# Designing an antibody around an arginine on an HTH domain

An arginine on one of the target's helices sits at the meeting point of two antibody chains. In the starting design, the heavy chain offers it a salt bridge and the light chain offers backbone hydrogen bonds and an aromatic ring. The target is an HTH domain-containing protein from Thermosulfurimonas, possibly just one domain of it, and the binder is an antibody Fv. All structures here are computed, so every effect on binding is a prediction rather than a measurement.

Target sequence: MKVKTVKVEIKSLEDTLAEARSVMEAVIKGKAVKPKGHAVVFPNWRTMRKVLSERRLELLKAVRKHRPASVYELARILNRNLRSVQQDVKVLSELGFLELEKNPQGKRDRLTPKVDYDKVVLEVAL

Starting design: VH: QVQLQQSGAELMKPGASVKISCKATGYSITDGGMEWVKQRPGHGLEWIGEILPLLGLAHYNEKFKGKATFTADKSSNTAYMQLSSLTSEDSAVYYCARLELDDDISVFYWGQGTSVTVSS VL: DIKMTQSPSSMYASLGERVTITCKASQDIDNYLNWFQQKPGKSPKTLIYRADNLADGVPSRFSGSGSGQDYSLTISSLEYEDMGIYYCLQLFGNVFTFGSGTKLEIK

Computed backbone of the complex, before any changes:
Amino acid sequence: MKVKTVKVEIKSLEDTLAEARSVMEAVIKGKAVKPKGHAVVFPNWRTMRKVLSERRLELLKAVRKHRPASVYELARILNRNLRSVQQDVKVLSELGFLELEKNPQGKRDRLTPKVDYDKVVLEVAL
Amino acid sequence: QVQLQQSGAELMKPGASVKISCKATGYSITDGGMEWVKQRPGHGLEWIGEILPLLGLAHYNEKFKGKATFTADKSSNTAYMQLSSLTSEDSAVYYCARLELDDDISVFYWGQGTSVTVSS
Amino acid sequence: DIKMTQSPSSMYASLGERVTITCKASQDIDNYLNWFQQKPGKSPKTLIYRADNLADGVPSRFSGSGSGQDYSLTISSLEYEDMGIYYCLQLFGNVFTFGSGTKLEIK
Repeated sequence: MKVKTVKVEIKSLEDTLAEARSVMEAVIKGKAVKPKGHAVVFPNWRTMRKVLSERRLELLKAVRKHRPASVYELARILNRNLRSVQQDVKVLSELGFLELEKNPQGKRDRLTPKVDYDKVVLEVAL
Repeated sequence: QVQLQQSGAELMKPGASVKISCKATGYSITDGGMEWVKQRPGHGLEWIGEILPLLGLAHYNEKFKGKATFTADKSSNTAYMQLSSLTSEDSAVYYCARLELDDDISVFYWGQGTSVTVSS
Repeated sequence: DIKMTQSPSSMYASLGERVTITCKASQDIDNYLNWFQQKPGKSPKTLIYRADNLADGVPSRFSGSGSGQDYSLTISSLEYEDMGIYYCLQLFGNVFTFGSGTKLEIK
């Protein structure tokens, strides 16, 4: 089985801007620029740890392992208050760590969380 | 039609254990949570905890950790609660109830209750 | 734990009167609240779910309202069969908690 991953990078604003400038300069000169793959980028380790908290990583693991049909079911599995789980799902979805899918069974307002990868890979520029 | 049939009344001595059954008909217990509730005379209703039978996961109100243990038998469509080390404080009516686990909170379907009396 | 403050603890009302029972949660519970009726010697019966949805088979004189922390159960015209104890339950927290109950008696 192939192991699917989501890449997380820690890269300073200066390095991010330098890469963007380099890509822009190549485009202006008419050179072919190969698109980079998608990665979730944080400016520093502290920011990454605040966003990808232990609770949020536990949530991603639970979604992958148990495949709950709803956010409410996920909250029961995690034994957490629903608002706290809803907030984490929202943040993780906005960042691209988690997808929300409509329930095809016709139940109103049911959103099914999905985690379609096996690993989170951290890459830190020194 | 969803129905929950609980086991009969129990008269128990202090220090004993009791196991209450809750047999579901009209749905599979794997399709939701099974909640357990205590009612003492004059004390209202207290949530003891729940079991998620599909996953075999149980969550307890901290007050009842060590007192209550939940299990479920998927093949008989029956949930169980065991109460250990019984005292007079455990004398109550105990209910099981179904909870549907989706974003539209379902209706509780209550069992008929099981009276447990712990003689002094 | 989310505390549910239910009031009144008991009340008397006449047939045909409008009755209102309230529950206040210690935090926003986003309408994850049920109302139950319990008649003497019987198990609880669900009247209202998700704060304002009438459960199947419950008479239309019952209604629920509210949002955030403040919720109400209303009986538009009291009938003799409505005597009993009424409870609210929040289903939002990791620990579910009930209101203390309201005993409704008819004069």

Antibody residues carry H: for heavy or L: for light and are numbered sequentially along each chain. Target residues have no prefix. The arginine is R76, and its salt bridge partner is H:E50. Nearby, CDR-H2 covers H66 and I77, CDR-H3 meets S70, Y72 and E73, and the light chain reaches L82 and R83.

## H:L101→N

In CDR-H3, H:L101 packs against Y72, E73 and R76 while its backbone hydrogen-bonds to S70. With asparagine here, the design ranks lower than the start and is set aside.

No reliable pose emerges. Asparagine is similar in size but polar, so it probably makes a poor neighbor for the tyrosine ring and the carbon stretches of the charged side chains.

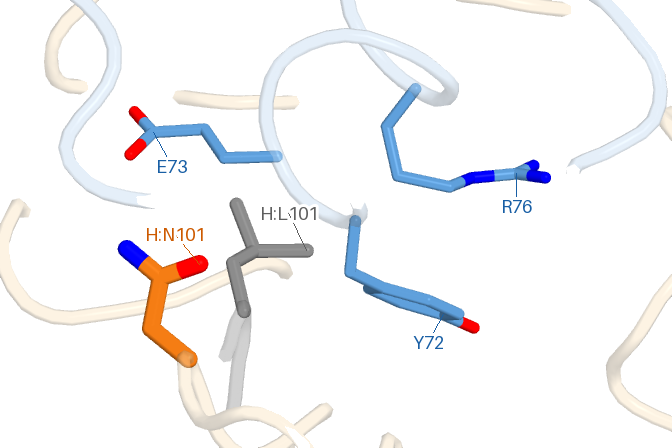
H:L101→N laid onto the earlier pose near Y72, E73 and R76, with the old side chain gray, the new one orange and target residues blue. In every panel, a dashed line is a polar contact in that particular model; a bond that most other predictions lack is treated as absent in the text.

## H:S106→I

Farther along CDR-H3, H:S106 makes no lasting contact with the target. Isoleucine is expected to enhance affinity, and this becomes the best design so far.

H:I106 packs against Y72, although H:L101 loses its contact with R76. The likely benefit is a hydrophobic side chain long enough to reach a ring that serine misses.

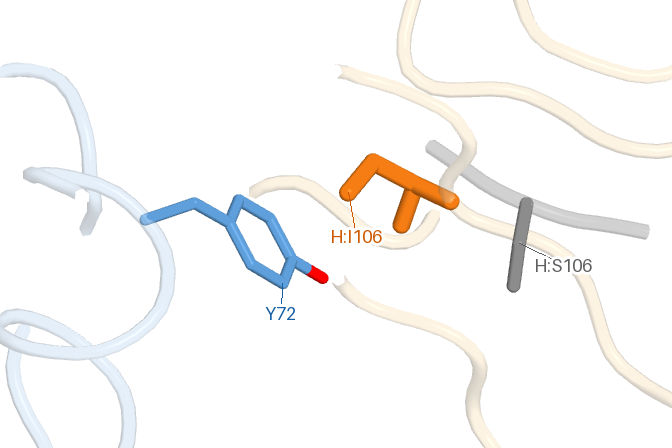
H:S106→I beside Y72.

## H:D104→E

H:D104, also in CDR-H3, only grazes D109. The glutamate design scores far below the best design so far and is dropped.

Its placement on the target is uncertain, and such a faint original contact does not explain the size of the loss. The extra carbon might push the charge toward D109 or disturb the loop's shape.

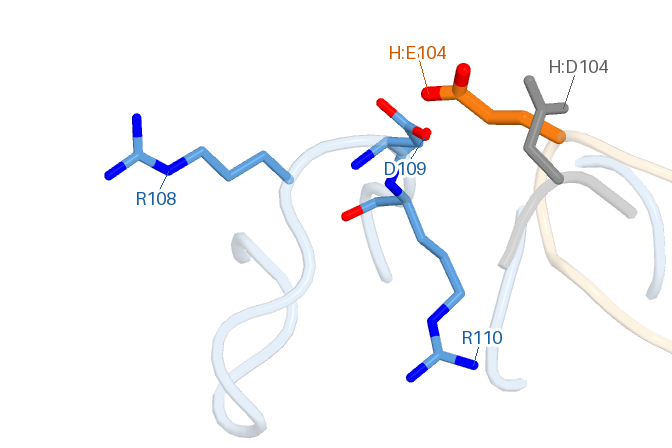
H:D104→E laid onto the earlier pose near R108, D109 and R110.

## L:N31→G

L:N31 lies in CDR-L1 without a steady target partner. Removing its side chain leaves the ranking about the same, and asparagine stays.

Glycine makes no steady contact either, which suggests this position contributes little to the interface.

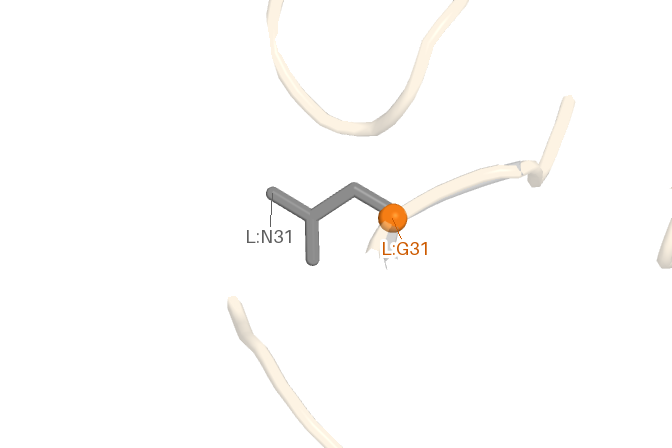
L:N31→G, with no target residue close enough to draw.

## L:Y32→I

Next door, L:Y32 rests against Y72 and L82. The isoleucine design is predicted to bind far worse, so tyrosine is retained.

The model finds no convincing pose. Isoleucine is hydrophobic, but its short, branched shape probably cannot span these target residues as a flat ring does.

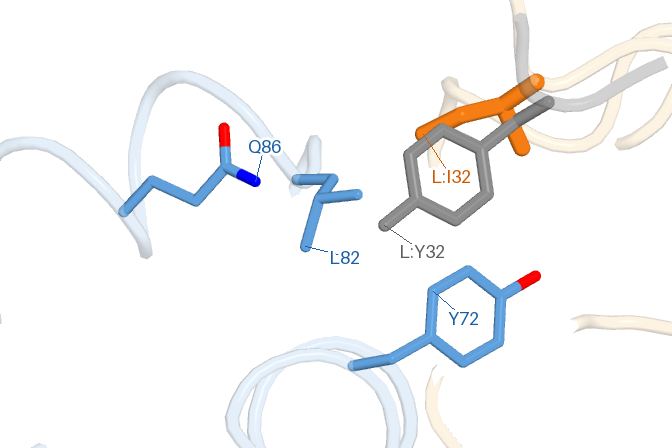
L:Y32→I laid onto the earlier pose near Y72, L82 and Q86.

## L:F96→D

L:F96 in CDR-L3 packs against R76. Aspartate ranks far lower than the best design so far and is discarded.

There is no dependable pose to inspect. An acid may seem a natural partner for arginine, but R76 already has H:E50. The mutation likely trades useful aromatic packing for a charge that is costly to bury.

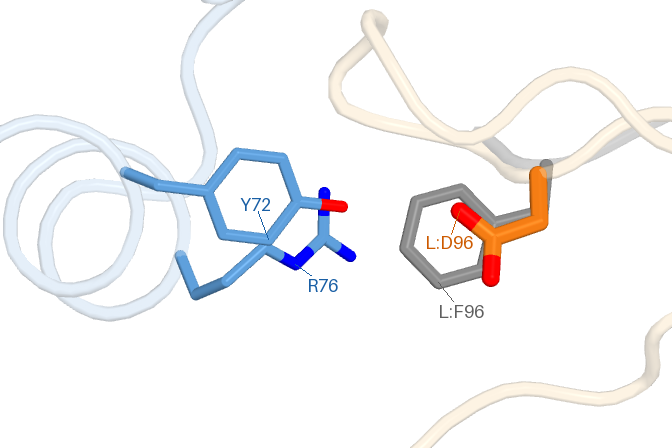
L:F96→D laid onto the earlier pose near Y72 and R76.

## H:L99→W

At the start of CDR-H3, H:L99 just brushes Y72. Tryptophan is expected to reduce affinity and is not carried forward.

H:W99 does pack against Y72 and R76, but H:L101 loses its own contact with Y72. The bulky ring may be crowding out a neighbor that fits better.

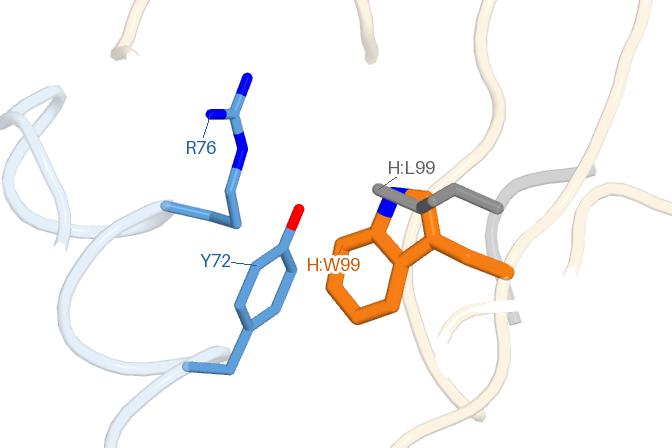
H:L99→W beside Y72 and R76.

## H:I106→W

H:I106 packs against Y72 from its place in CDR-H3. With tryptophan, the design scores far below the isoleucine version, which remains the best design so far.

No pose can be trusted. Taken together, the residues tried here suggest a limited space: serine falls short, isoleucine fits and tryptophan is too large.

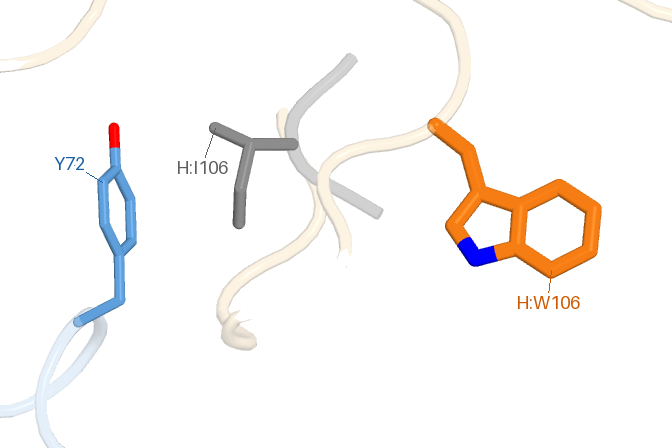
H:I106→W laid onto the earlier pose beside Y72.

## L:F96→E

This mutation replaces the CDR-L3 ring that lies against R76 with a longer acid. The design is predicted to bind much worse, and L:F96 stays.

As with aspartate, the pose is unresolved. Extra reach does not help, so the problem is probably the lost ring, the added negative charge or both.

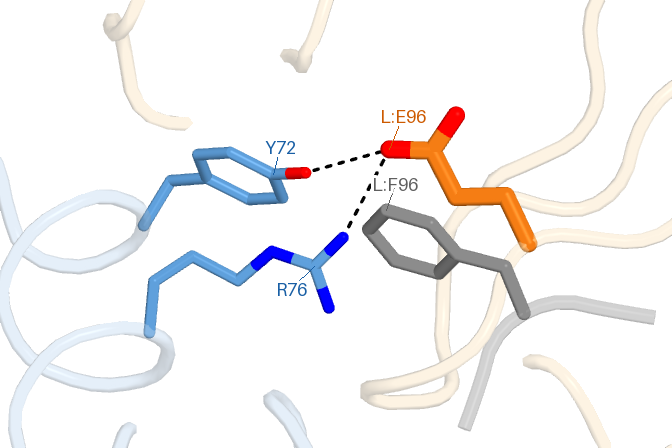
L:F96→E near Y72 and R76.

## L:N94→D

L:N94 in CDR-L3 packs against R80 and hydrogen-bonds to R76 through its backbone. The aspartate design ranks far lower and is left behind.

L:D94 keeps the hydrogen bond and forms a salt bridge with R76, but the pose shifts. H:D31 gains a salt bridge and a backbone hydrogen bond with R110, and H:E50 hydrogen-bonds to Y72. Meanwhile, H:L52 leaves I77, H:L55 leaves H66, and H:H59 loses its hydrogen bond to the R76 backbone. The new polar contacts apparently cannot make up for the loosened grip of CDR-H2.

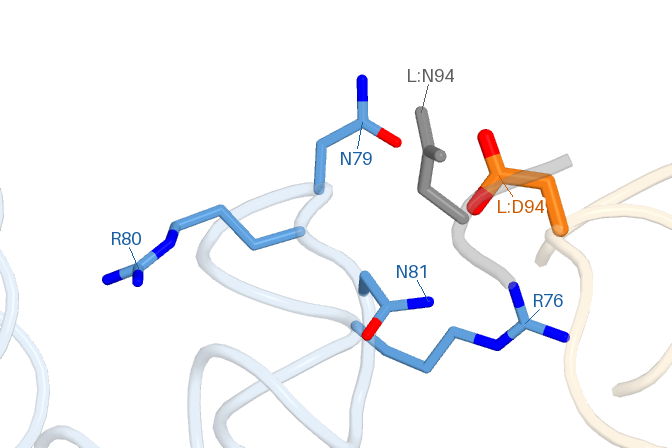
L:N94→D near R76, N79, R80 and N81.

## H:D102→P

In the best design so far, H:D102 of CDR-H3 forms a salt bridge with R110. Proline is expected to reduce affinity sharply, so aspartate is kept.

The model cannot place this design with confidence. Proline both removes the charge and restricts the backbone, and either could account for the loss.

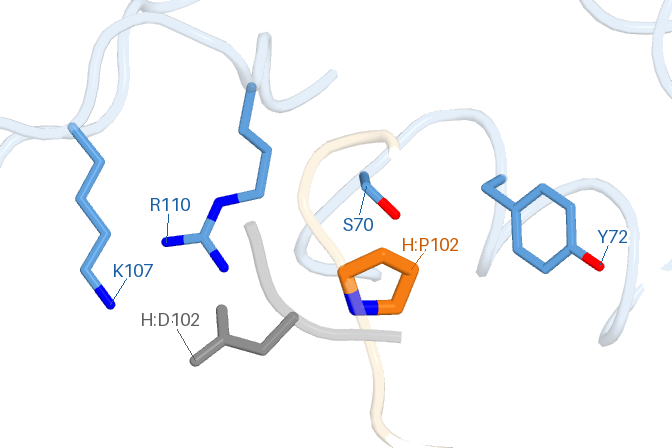
H:D102→P laid onto the earlier pose near S70, Y72, K107 and R110.

## L:L91→Y

L:L91 in CDR-L3 uses its backbone to hydrogen-bond to Y72. Tyrosine scores far below leucine and is not adopted.

No clear pose results. Tyrosine has the same backbone atoms, so one plausible reading is that its larger side chain pushes the loop out of position.

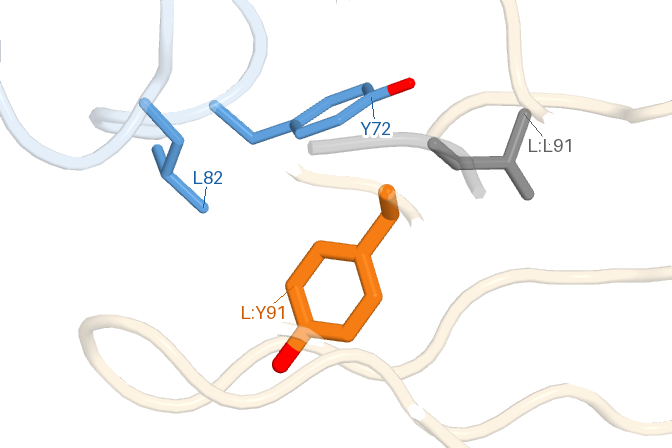
L:L91→Y near Y72 and L82.

## H:L55→Y

Over in CDR-H2, H:L55 lies against H66 and I77. The tyrosine design is predicted to bind better and takes over as the best design so far.

H:Y55 keeps those contacts, packs against E73 and hydrogen-bonds to it. Nearby, H:L57 now touches I77. Tyrosine seems to suit this mixed surface because its ring preserves the packing while its hydroxyl can reach the acid.

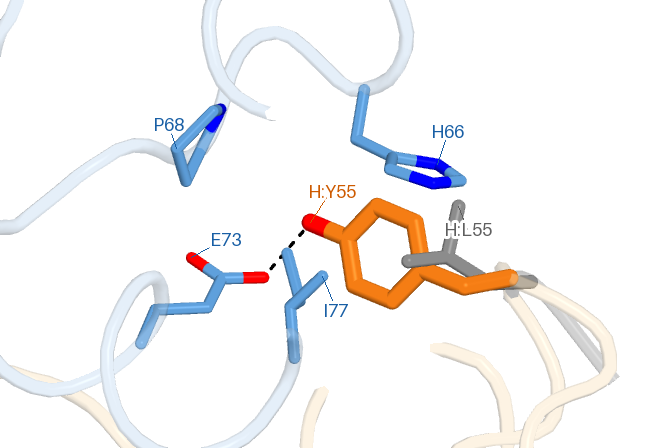
H:L55→Y near H66, P68, E73 and I77.

## L:N31→G with H:Y55 in place

L:N31 still has no steady target contact when glycine is tried on the updated design. Predicted affinity is essentially unchanged, and asparagine is retained.

Glycine again finds no partner, consistent with a position outside the working interface.

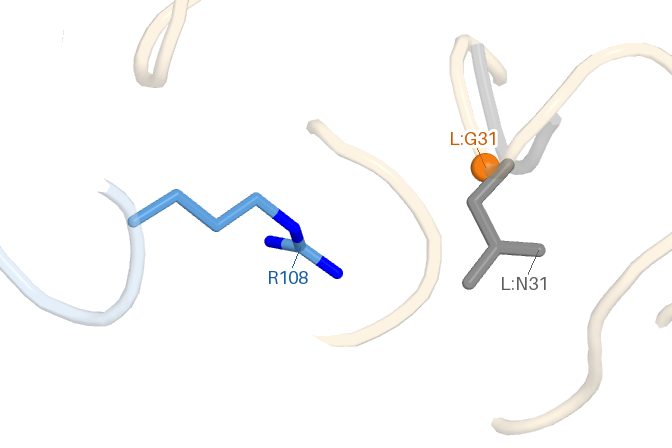
L:N31→G near R108.

## H:V107→I

H:V107 in CDR-H3 has no persistent contact with the target. Isoleucine scores about level with valine and is not taken up.

H:I107 does not engage the target either. Elsewhere, H:D103 gains a hydrogen bond to the Y72 backbone, with no evident benefit.

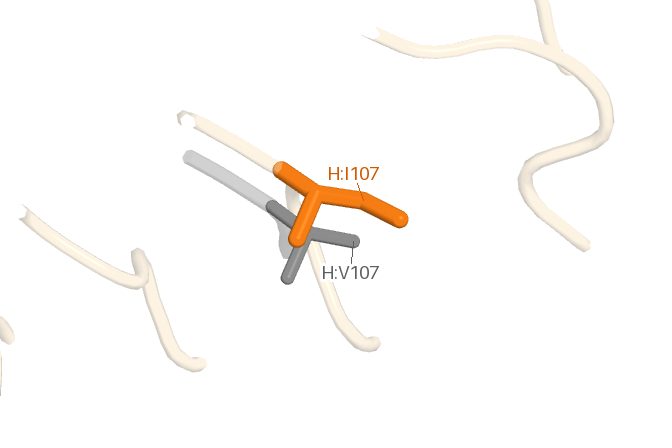
H:V107→I, with no target residue close enough to draw.

## The final design

The best design overall carries H:S106→I + H:L55→Y. It ranks far higher than the start, and its predicted interface is moderately confident.

Final design: VH: QVQLQQSGAELMKPGASVKISCKATGYSITDGGMEWVKQRPGHGLEWIGEILPLYGLAHYNEKFKGKATFTADKSSNTAYMQLSSLTSEDSAVYYCARLELDDDIIVFYWGQGTSVTVSS VL: DIKMTQSPSSMYASLGERVTITCKASQDIDNYLNWFQQKPGKSPKTLIYRADNLADGVPSRFSGSGSGQDYSLTISSLEYEDMGIYYCLQLFGNVFTFGSGTKLEIK

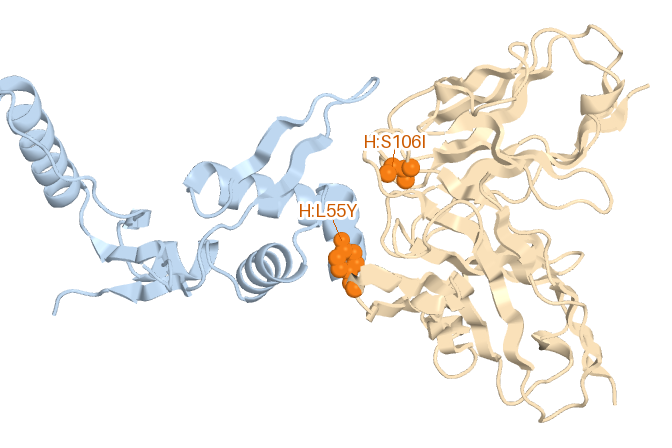
The final complex, with the target pale blue, the binder pale orange and the side chains that differ from the start as orange spheres.

## What this target wants

The predictions favor an interface built around R76 and Y72. Around R76, they favor keeping the H:E50 salt bridge, the L:F96 ring and the backbone hydrogen bonds from L:G93 and L:N94. Around Y72, they favor closely fitted packing: leucine at H:101, isoleucine at H:106 and tyrosine at L:32, with leucine at L:91 supplying a backbone hydrogen bond.

Toward the edges, tyrosine at H:55 suits the patch formed by H66, E73 and I77, and aspartate at H:102 pairs with R110. L:D28 and L:F92 hold the R83 and L82 side in the model, though neither is tested by mutation.

The predictions disfavor extra acids near R76 at L:94 or L:96, larger rings near Y72 at H:99, H:106 or L:91, and asparagine in place of H:L101. They also argue against proline at H:102 and glutamate at H:104. The mutations that help add a contact while leaving the surrounding arrangement largely intact.